# Mutating an antibody Fv against a heme-binding protein

The target is a heme-binding protein from Lactobacillales.

Target sequence: MAGRKESPWLERKERTVLESGHSSLYVYAQKDRDIQFAKWAQDEHYAVCGGGFPIIEDREVTGAICVSGLAHLEDHKVITEVLKQMI

Starting Fv, numbered sequentially along each chain: VH: EVQLVESGGGLVQPGRSLRLSCTASGFTSSDTFMSWVRQAPGKGLEWVAEIDNKFGSYHTEYAESVKGRFTISRDDSKSIVYLQMNSLRTEDTALYYCTRDIHIAFSLIPLTLQFADVWGKGTTVTVSS VL: DIQMTQSPSSVSASVGDRVTITCRASQSISAAFNWYQQKPGKAPKLLIYLANILQSGVPSRFSGSGSGTDFTLTISSLQPEDFASYFCQQHYSYPRTFGGGTKVEME

Predicted starting complex, target first:
Amino acid sequence: MAGRKESPWLERKERTVLESGHSSLYVYAQKDRDIQFAKWAQDEHYAVCGGGFPIIEDREVTGAICVSGLAHLEDHKVITEVLKQMI
Amino acid sequence: EVQLVESGGGLVQPGRSLRLSCTASGFTSSDTFMSWVRQAPGKGLEWVAEIDNKFGSYHTEYAESVKGRFTISRDDSKSIVYLQMNSLRTEDTALYYCTRDIHIAFSLIPLTLQFADVWGKGTTVTVSS
Amino acid sequence: DIQMTQSPSSVSASVGDRVTITCRASQSISAAFNWYQQKPGKAPKLLIYLANILQSGVPSRFSGSGSGTDFTLTISSLQPEDFASYFCQQHYSYPRTFGGGTKVEME
């Protein structure tokens, strides 16, 4: 397994994406308009910040792409390349 | 300009302690993993420790050779990462680099990526009698 | 711990040469693998991540390949600025480990 041992950042960001059905940045941007997202922003089980993205198959969220340090990733080629390999 | 600057290295006797600092500038360091990697004179690279940001609950990992002796920590308000090195041994002698790490994971794929995209200049620690 | 065995430990080459460096992992690491370059007196610099993706700003003469246990870095036509040490690194499991390095030096 490719380093997927217990990882709080991944669990928190994944949960934020999967339970909202939106990117974690969307959740961050809407936290002042949504009581649940506001509560998540204070909850250590969620990561209300950028870097989480839904994977959508057949109009349903089936997974997430999670990045720690997204603002510093100069080019998103790695994300595209891994997604190509999944198809 | 993105920059990491390490400080706090020096000459110390075995059994003593030293605290390294890594000051980040030109980017938001509070949203990344940060790590320490060392290089003994004339030798290769050895990963030492890493620390996540607040959204990863400041989770840490250590190389077995330093576990229990070294502590990585961070002060996001100052953009500084620390390495507290206790019970120093001669084999801890090295140039210590601070790094910014990018982590990427995909749900449903058992692959988590990590790479150090920015490195500091390093600070030298010499442990000698 | 996953050992990364890098070969050769050094290579003498001339500008224009094709240089190949290999790294073998002691167990399968999928593509959880990076290459770093270190010039004398300088910090390492990321060249390649995910075994074959070039970091921004890295010239196209560098390429990486491999998955599982056997990985290769190729410099298609060596340039003067490419004389350096090269390190592979796995991040499949903790502790993250580096290969012993390959010094590419002028013949």

All structures and binding effects described here are computed, not measured.

## Round 1: heavy-chain L108I

The predicted effect of L108I on affinity is negligible. In CDR-H3, Leu108 only grazes target Thr62, whereas isoleucine rests against target Ile55. CDR-H1 meanwhile loses contacts with target His72, so gains and losses may cancel. The starting sequence remains the working design.

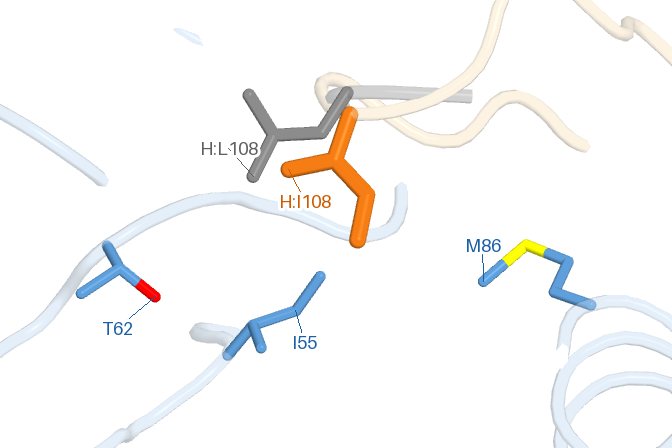
Heavy-chain L108I near target Ile55 and Thr62, with the old side chain gray, the new one orange and target residues blue. Only one of the repeated predictions is pictured each time, with dashes for its possible hydrogen bonds; the text goes by what most predictions agree on, which may be fewer bonds.

## Round 2: heavy-chain F106I/light-chain R96L

Introducing F106I/R96L increases predicted affinity. Heavy-chain Phe106 lies against target Ile65, Ile79 and Val82; isoleucine keeps Ile65 and reaches Met86 as the pose shifts. A smaller hydrophobe may suit this patch between strand and helix. Light-chain position 96 has no stable target contact before or after, but neither mutation can be credited alone. Both enter the working design.

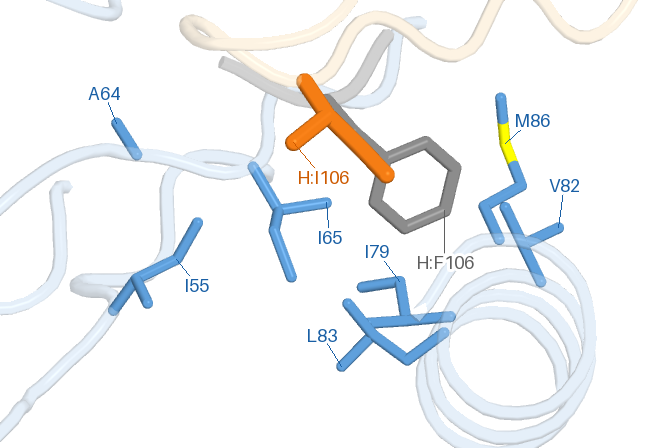
Heavy-chain F106I with target Ile65, Ile79, Val82 and Met86.

## Round 3: heavy-chain I104H

In this binder, I104H is a predicted setback. Ile104 sits among target Val67, Val78 and Val82. Histidine, in a shifted pose, hydrogen-bonds to target Asp75 and the Ser68 backbone but leaves Val78 and Val82. The polar bonds apparently fail to repay the lost hydrophobic packing, and Ile104 stays.

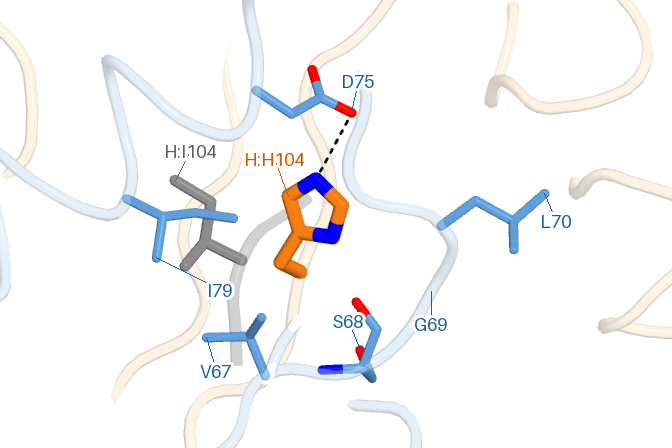
Heavy-chain I104H near target Val67, Ser68 and Asp75, with the old binder laid onto the new pose.

## Round 4: heavy-chain I102N

The I102N variant is expected to lose a great deal of affinity. Ile102 only brushes target Val67 and Ser68, yet with asparagine the complex cannot be modelled reliably. Such light contacts do not explain the loss; isoleucine may help shape CDR-H3. It is retained.

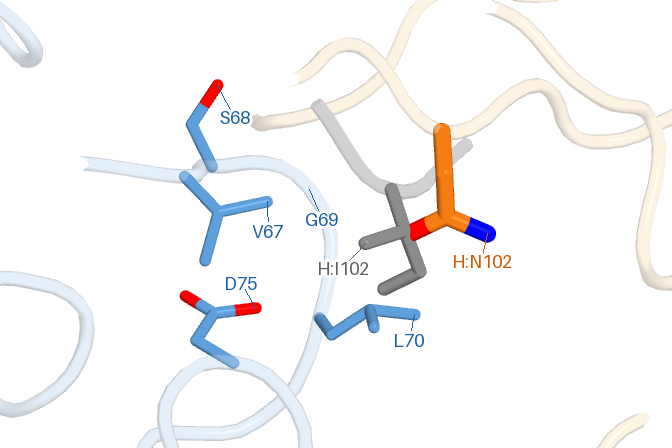
Heavy-chain I102N beside target Val67 and Ser68.

## Round 5: heavy-chain T32Y/F55L

Relative to the working design, T32Y/F55L is predicted to strongly disfavor complex formation. Thr32 in CDR-H1 touches target Gly69, while Phe55 in CDR-H2 meets target Trp9, Arg12, Ala47 and Cys49. The variant has no dependable placement, so crowding by tyrosine and reduced packing by leucine both remain possible causes. Neither mutation is kept.

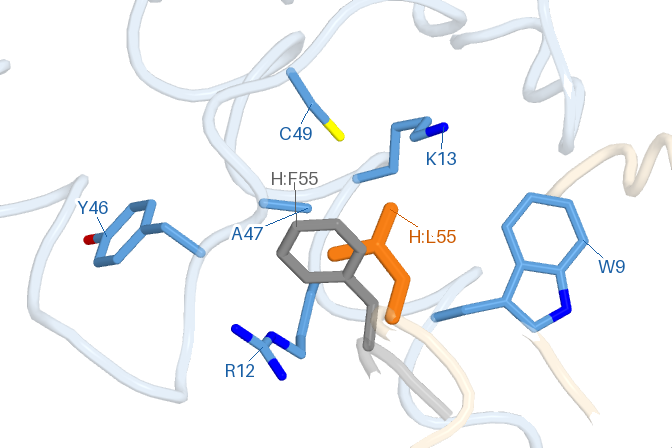
Heavy-chain F55L laid onto the earlier design's pose, near target Trp9, Arg12, Ala47 and Cys49.

## Round 6: heavy-chain Q114S

For Q114S, binding is expected to rise. Gln114 in CDR-H3 makes no lasting target contact, whereas serine hydrogen-bonds to target Arg4. The pose shifts, and heavy-chain Glu50 gains a salt bridge to the same arginine. The shorter side chain may make room for the target's N-terminal loop. Q114S joins the working design.

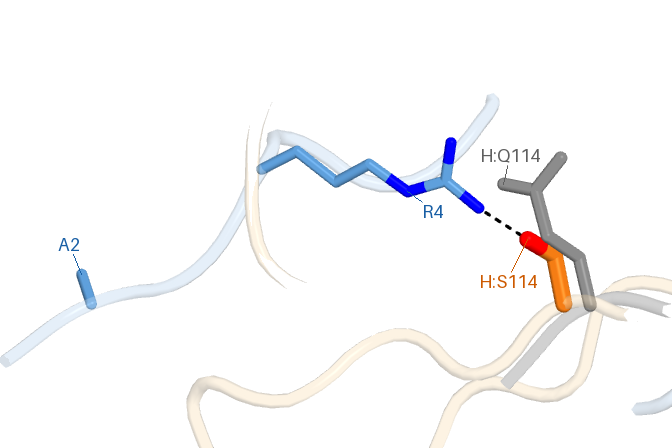
Heavy-chain Q114S with target Ala2 and Arg4.

## Round 7: heavy-chain T32N/S107A

The computed effect of T32N/S107A on affinity is detrimental. Asn32 trades packing against target Gly69 for a hydrogen bond to His72. Ala107 preserves backbone pairing with target Ala64 but lacks the hydroxyl that also bonded there. Either change could be responsible, and both are dropped.

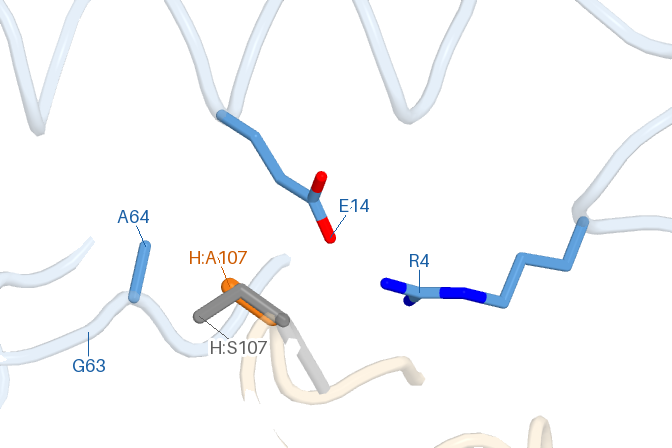
Heavy-chain S107A near target Glu14 and Ala64.

## Round 8: light-chain L96F

Introducing L96F decreases predicted affinity. In the working design, Leu96 of CDR-L3 now rests against target Arg4. Phenylalanine loses that contact, and the bond from heavy-chain Ser114 to Arg4 also disappears. The ring probably disturbs the site that holds the arginine, so Leu96 stays.

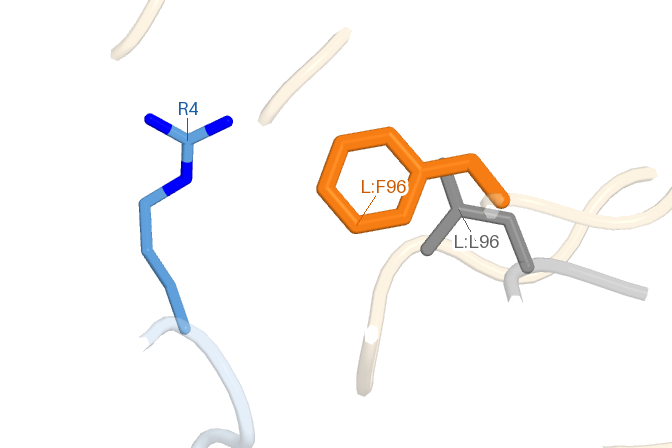
Light-chain L96F beside target Arg4.

## Round 9: heavy-chain T32L

Placed in this binder, T32L is a setback for modelled binding. Leucine keeps threonine's contact with target Gly69 and adds His72. Elsewhere, heavy-chain Ala105 and Ser114 let go of target Glu6 and Arg4, respectively. The local gain seems to cost contacts along the target's N-terminal loop, and Thr32 is retained.

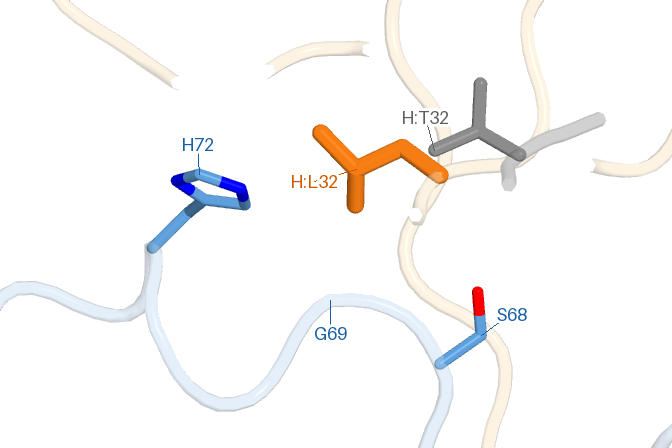
Heavy-chain T32L with target Ser68, Gly69 and His72.

## Round 10: light-chain S30M/I53R

The S30M/I53R variant is predicted to lose affinity. Position 30 has no consistent target contact in either form. Ile53 in CDR-L2 lies along target helix residues Glu81, Val82 and Gln85; arginine forms a salt bridge with Glu81 but leaves the others as the pose moves. Broad packing may matter more than charge pairing here, although the mutations are not tested separately. Neither is adopted.

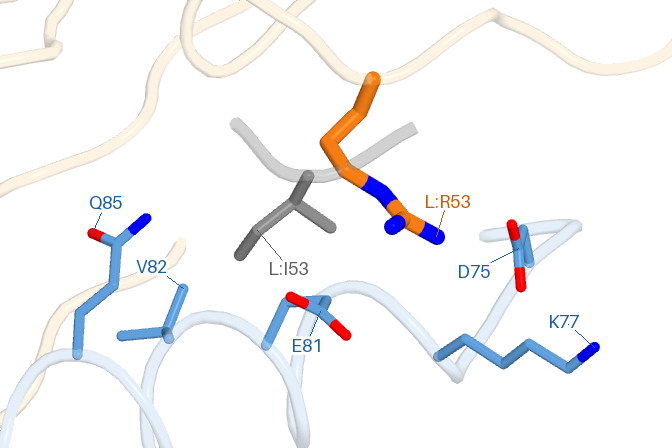
Light-chain I53R near target Glu81, Val82 and Gln85.

## Round 11: heavy-chain T32Y

Compared with the working design, T32Y is computed to strongly disfavor the complex. Threonine contacts target Gly69, but with tyrosine no trustworthy binding arrangement emerges. The ring may be too bulky beside this target loop. Tyrosine alone could therefore account for round 5, though that does not show F55L is harmless. Thr32 stays.

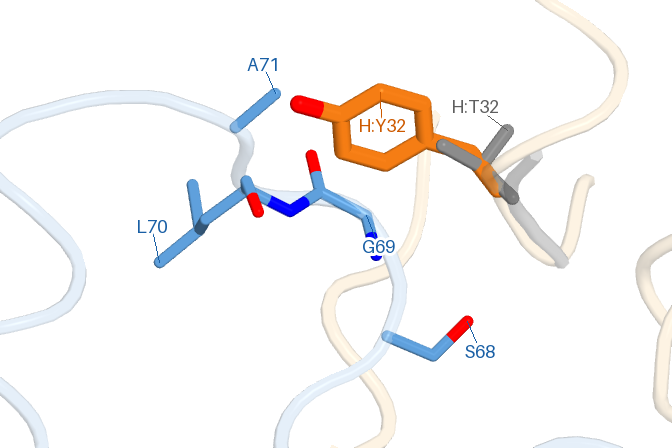
Heavy-chain T32Y laid onto the earlier design's pose, beside target Ser68 through Ala71.

## Round 12: heavy-chain S107W

For S107W, binding is expected to fall sharply. Tryptophan keeps the backbone pairing with target Ala64 and presses against Glu14, Leu18 and Gly63. However, serine's hydroxyl bond is gone, as are light-chain bonds to target Met1 and Arg4. Alanine also lacks that hydroxyl, which hints that it matters, and tryptophan's bulk probably adds a penalty. Ser107 remains.

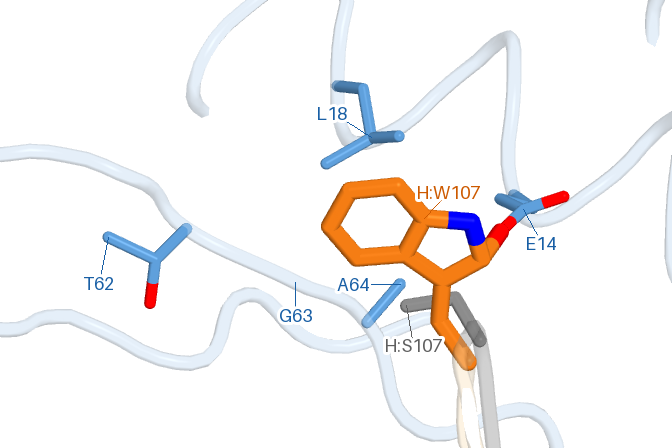
Heavy-chain S107W with target Glu14, Leu18, Gly63 and Ala64.

## Round 13: light-chain H91T

The predicted effect of H91T on affinity is beneficial. Both residues bond to target Arg4 through their backbone, so that contact does not explain the gain. A smaller CDR-L3 side chain may let CDR-H3 settle, since heavy-chain Leu108 and Thr112 now meet target Thr62 and Arg4, respectively. H91T is carried forward.

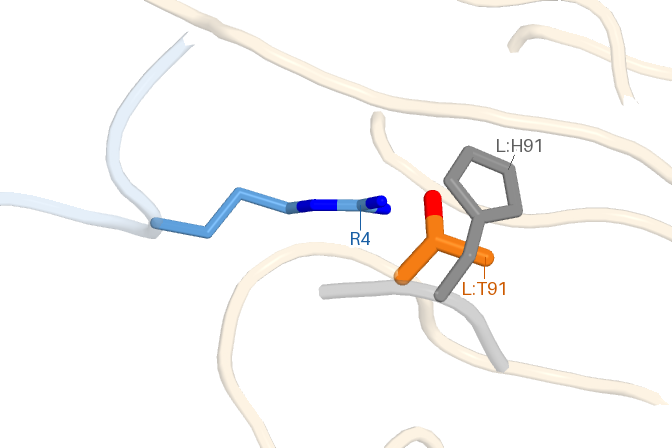
Light-chain H91T beside target Arg4.

## Round 14: heavy-chain G56D

Introducing G56D greatly increases predicted affinity. Gly56 in CDR-H2 scarcely reaches target Ser7 and Pro8. Aspartate hydrogen-bonds to target Ser7 and the Trp9 backbone, and also nestles against Trp9. A target helix begins here, and the exposed backbone NH groups at a helix start typically welcome a carboxylate, which plausibly explains the gain. G56D enters the working design.

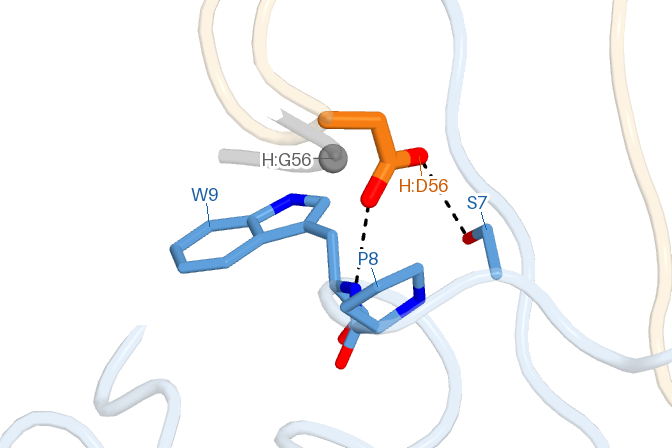
Heavy-chain G56D with target Ser7, Pro8 and Trp9.

## Round 15: heavy-chain I102M/light-chain Q27W

In this binder, I102M/Q27W is a large predicted setback. Heavy-chain Met102 keeps isoleucine's contact with target Leu70 and adds Gly69. Light-chain Trp27 lies against target Met1 and bonds to its backbone, where glutamine only skimmed it. These added contacts do not explain the loss. Round 4 casts suspicion on position 102, but either mutation could be responsible, and neither is kept.

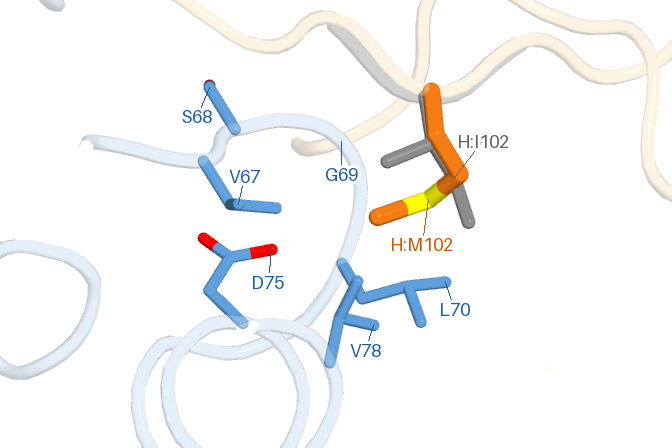
Heavy-chain I102M near target Gly69 and Leu70.

## The final design

The best design in the series combines heavy-chain G56D/F106I/Q114S with light-chain H91T/R96L. It is predicted to bind far better than the start, and its interface is modelled with confidence.

Final sequence: VH: EVQLVESGGGLVQPGRSLRLSCTASGFTSSDTFMSWVRQAPGKGLEWVAEIDNKFDSYHTEYAESVKGRFTISRDDSKSIVYLQMNSLRTEDTALYYCTRDIHIAISLIPLTLSFADVWGKGTTVTVSS VL: DIQMTQSPSSVSASVGDRVTITCRASQSISAAFNWYQQKPGKAPKLLIYLANILQSGVPSRFSGSGSGTDFTLTISSLQPEDFASYFCQQTYSYPLTFGGGTKVEME

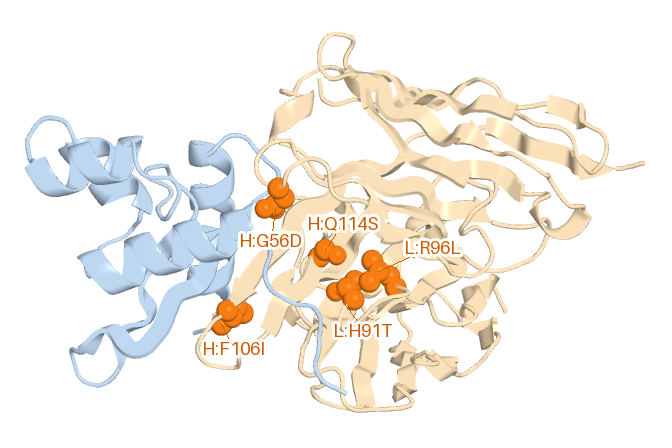
The whole final complex, with the target pale blue, the binder pale orange and side chains that differ from the start as orange spheres.

## What this target wants from a binder

The predictions favor a CDR-H3 that pairs with the target's strand, backbone to backbone: heavy-chain His103, Ala105 and Ser107 with target Ser68, Cys66 and Ala64. Along this loop they favor isoleucine at 102 and 104 and a small hydroxyl at 107. Isoleucine also appears suitable at 106, though it is tested only alongside another mutation.

Near the target's N-terminus, they favor aspartate at heavy-chain 56 facing the helix start, and compact side chains around target Arg4: heavy-chain Ser114 with light-chain Thr91 and Leu96. Elsewhere, they favor a small threonine at heavy-chain 32 and, less certainly, a hydrophobe at light-chain 53 against target Val82.

They disfavor aromatic rings at heavy-chain 32 and 107 or light-chain 96, and polar replacements at heavy-chain 102 and 104. Extra local contacts do not guarantee better predicted binding, especially when they loosen the hold on target Arg4.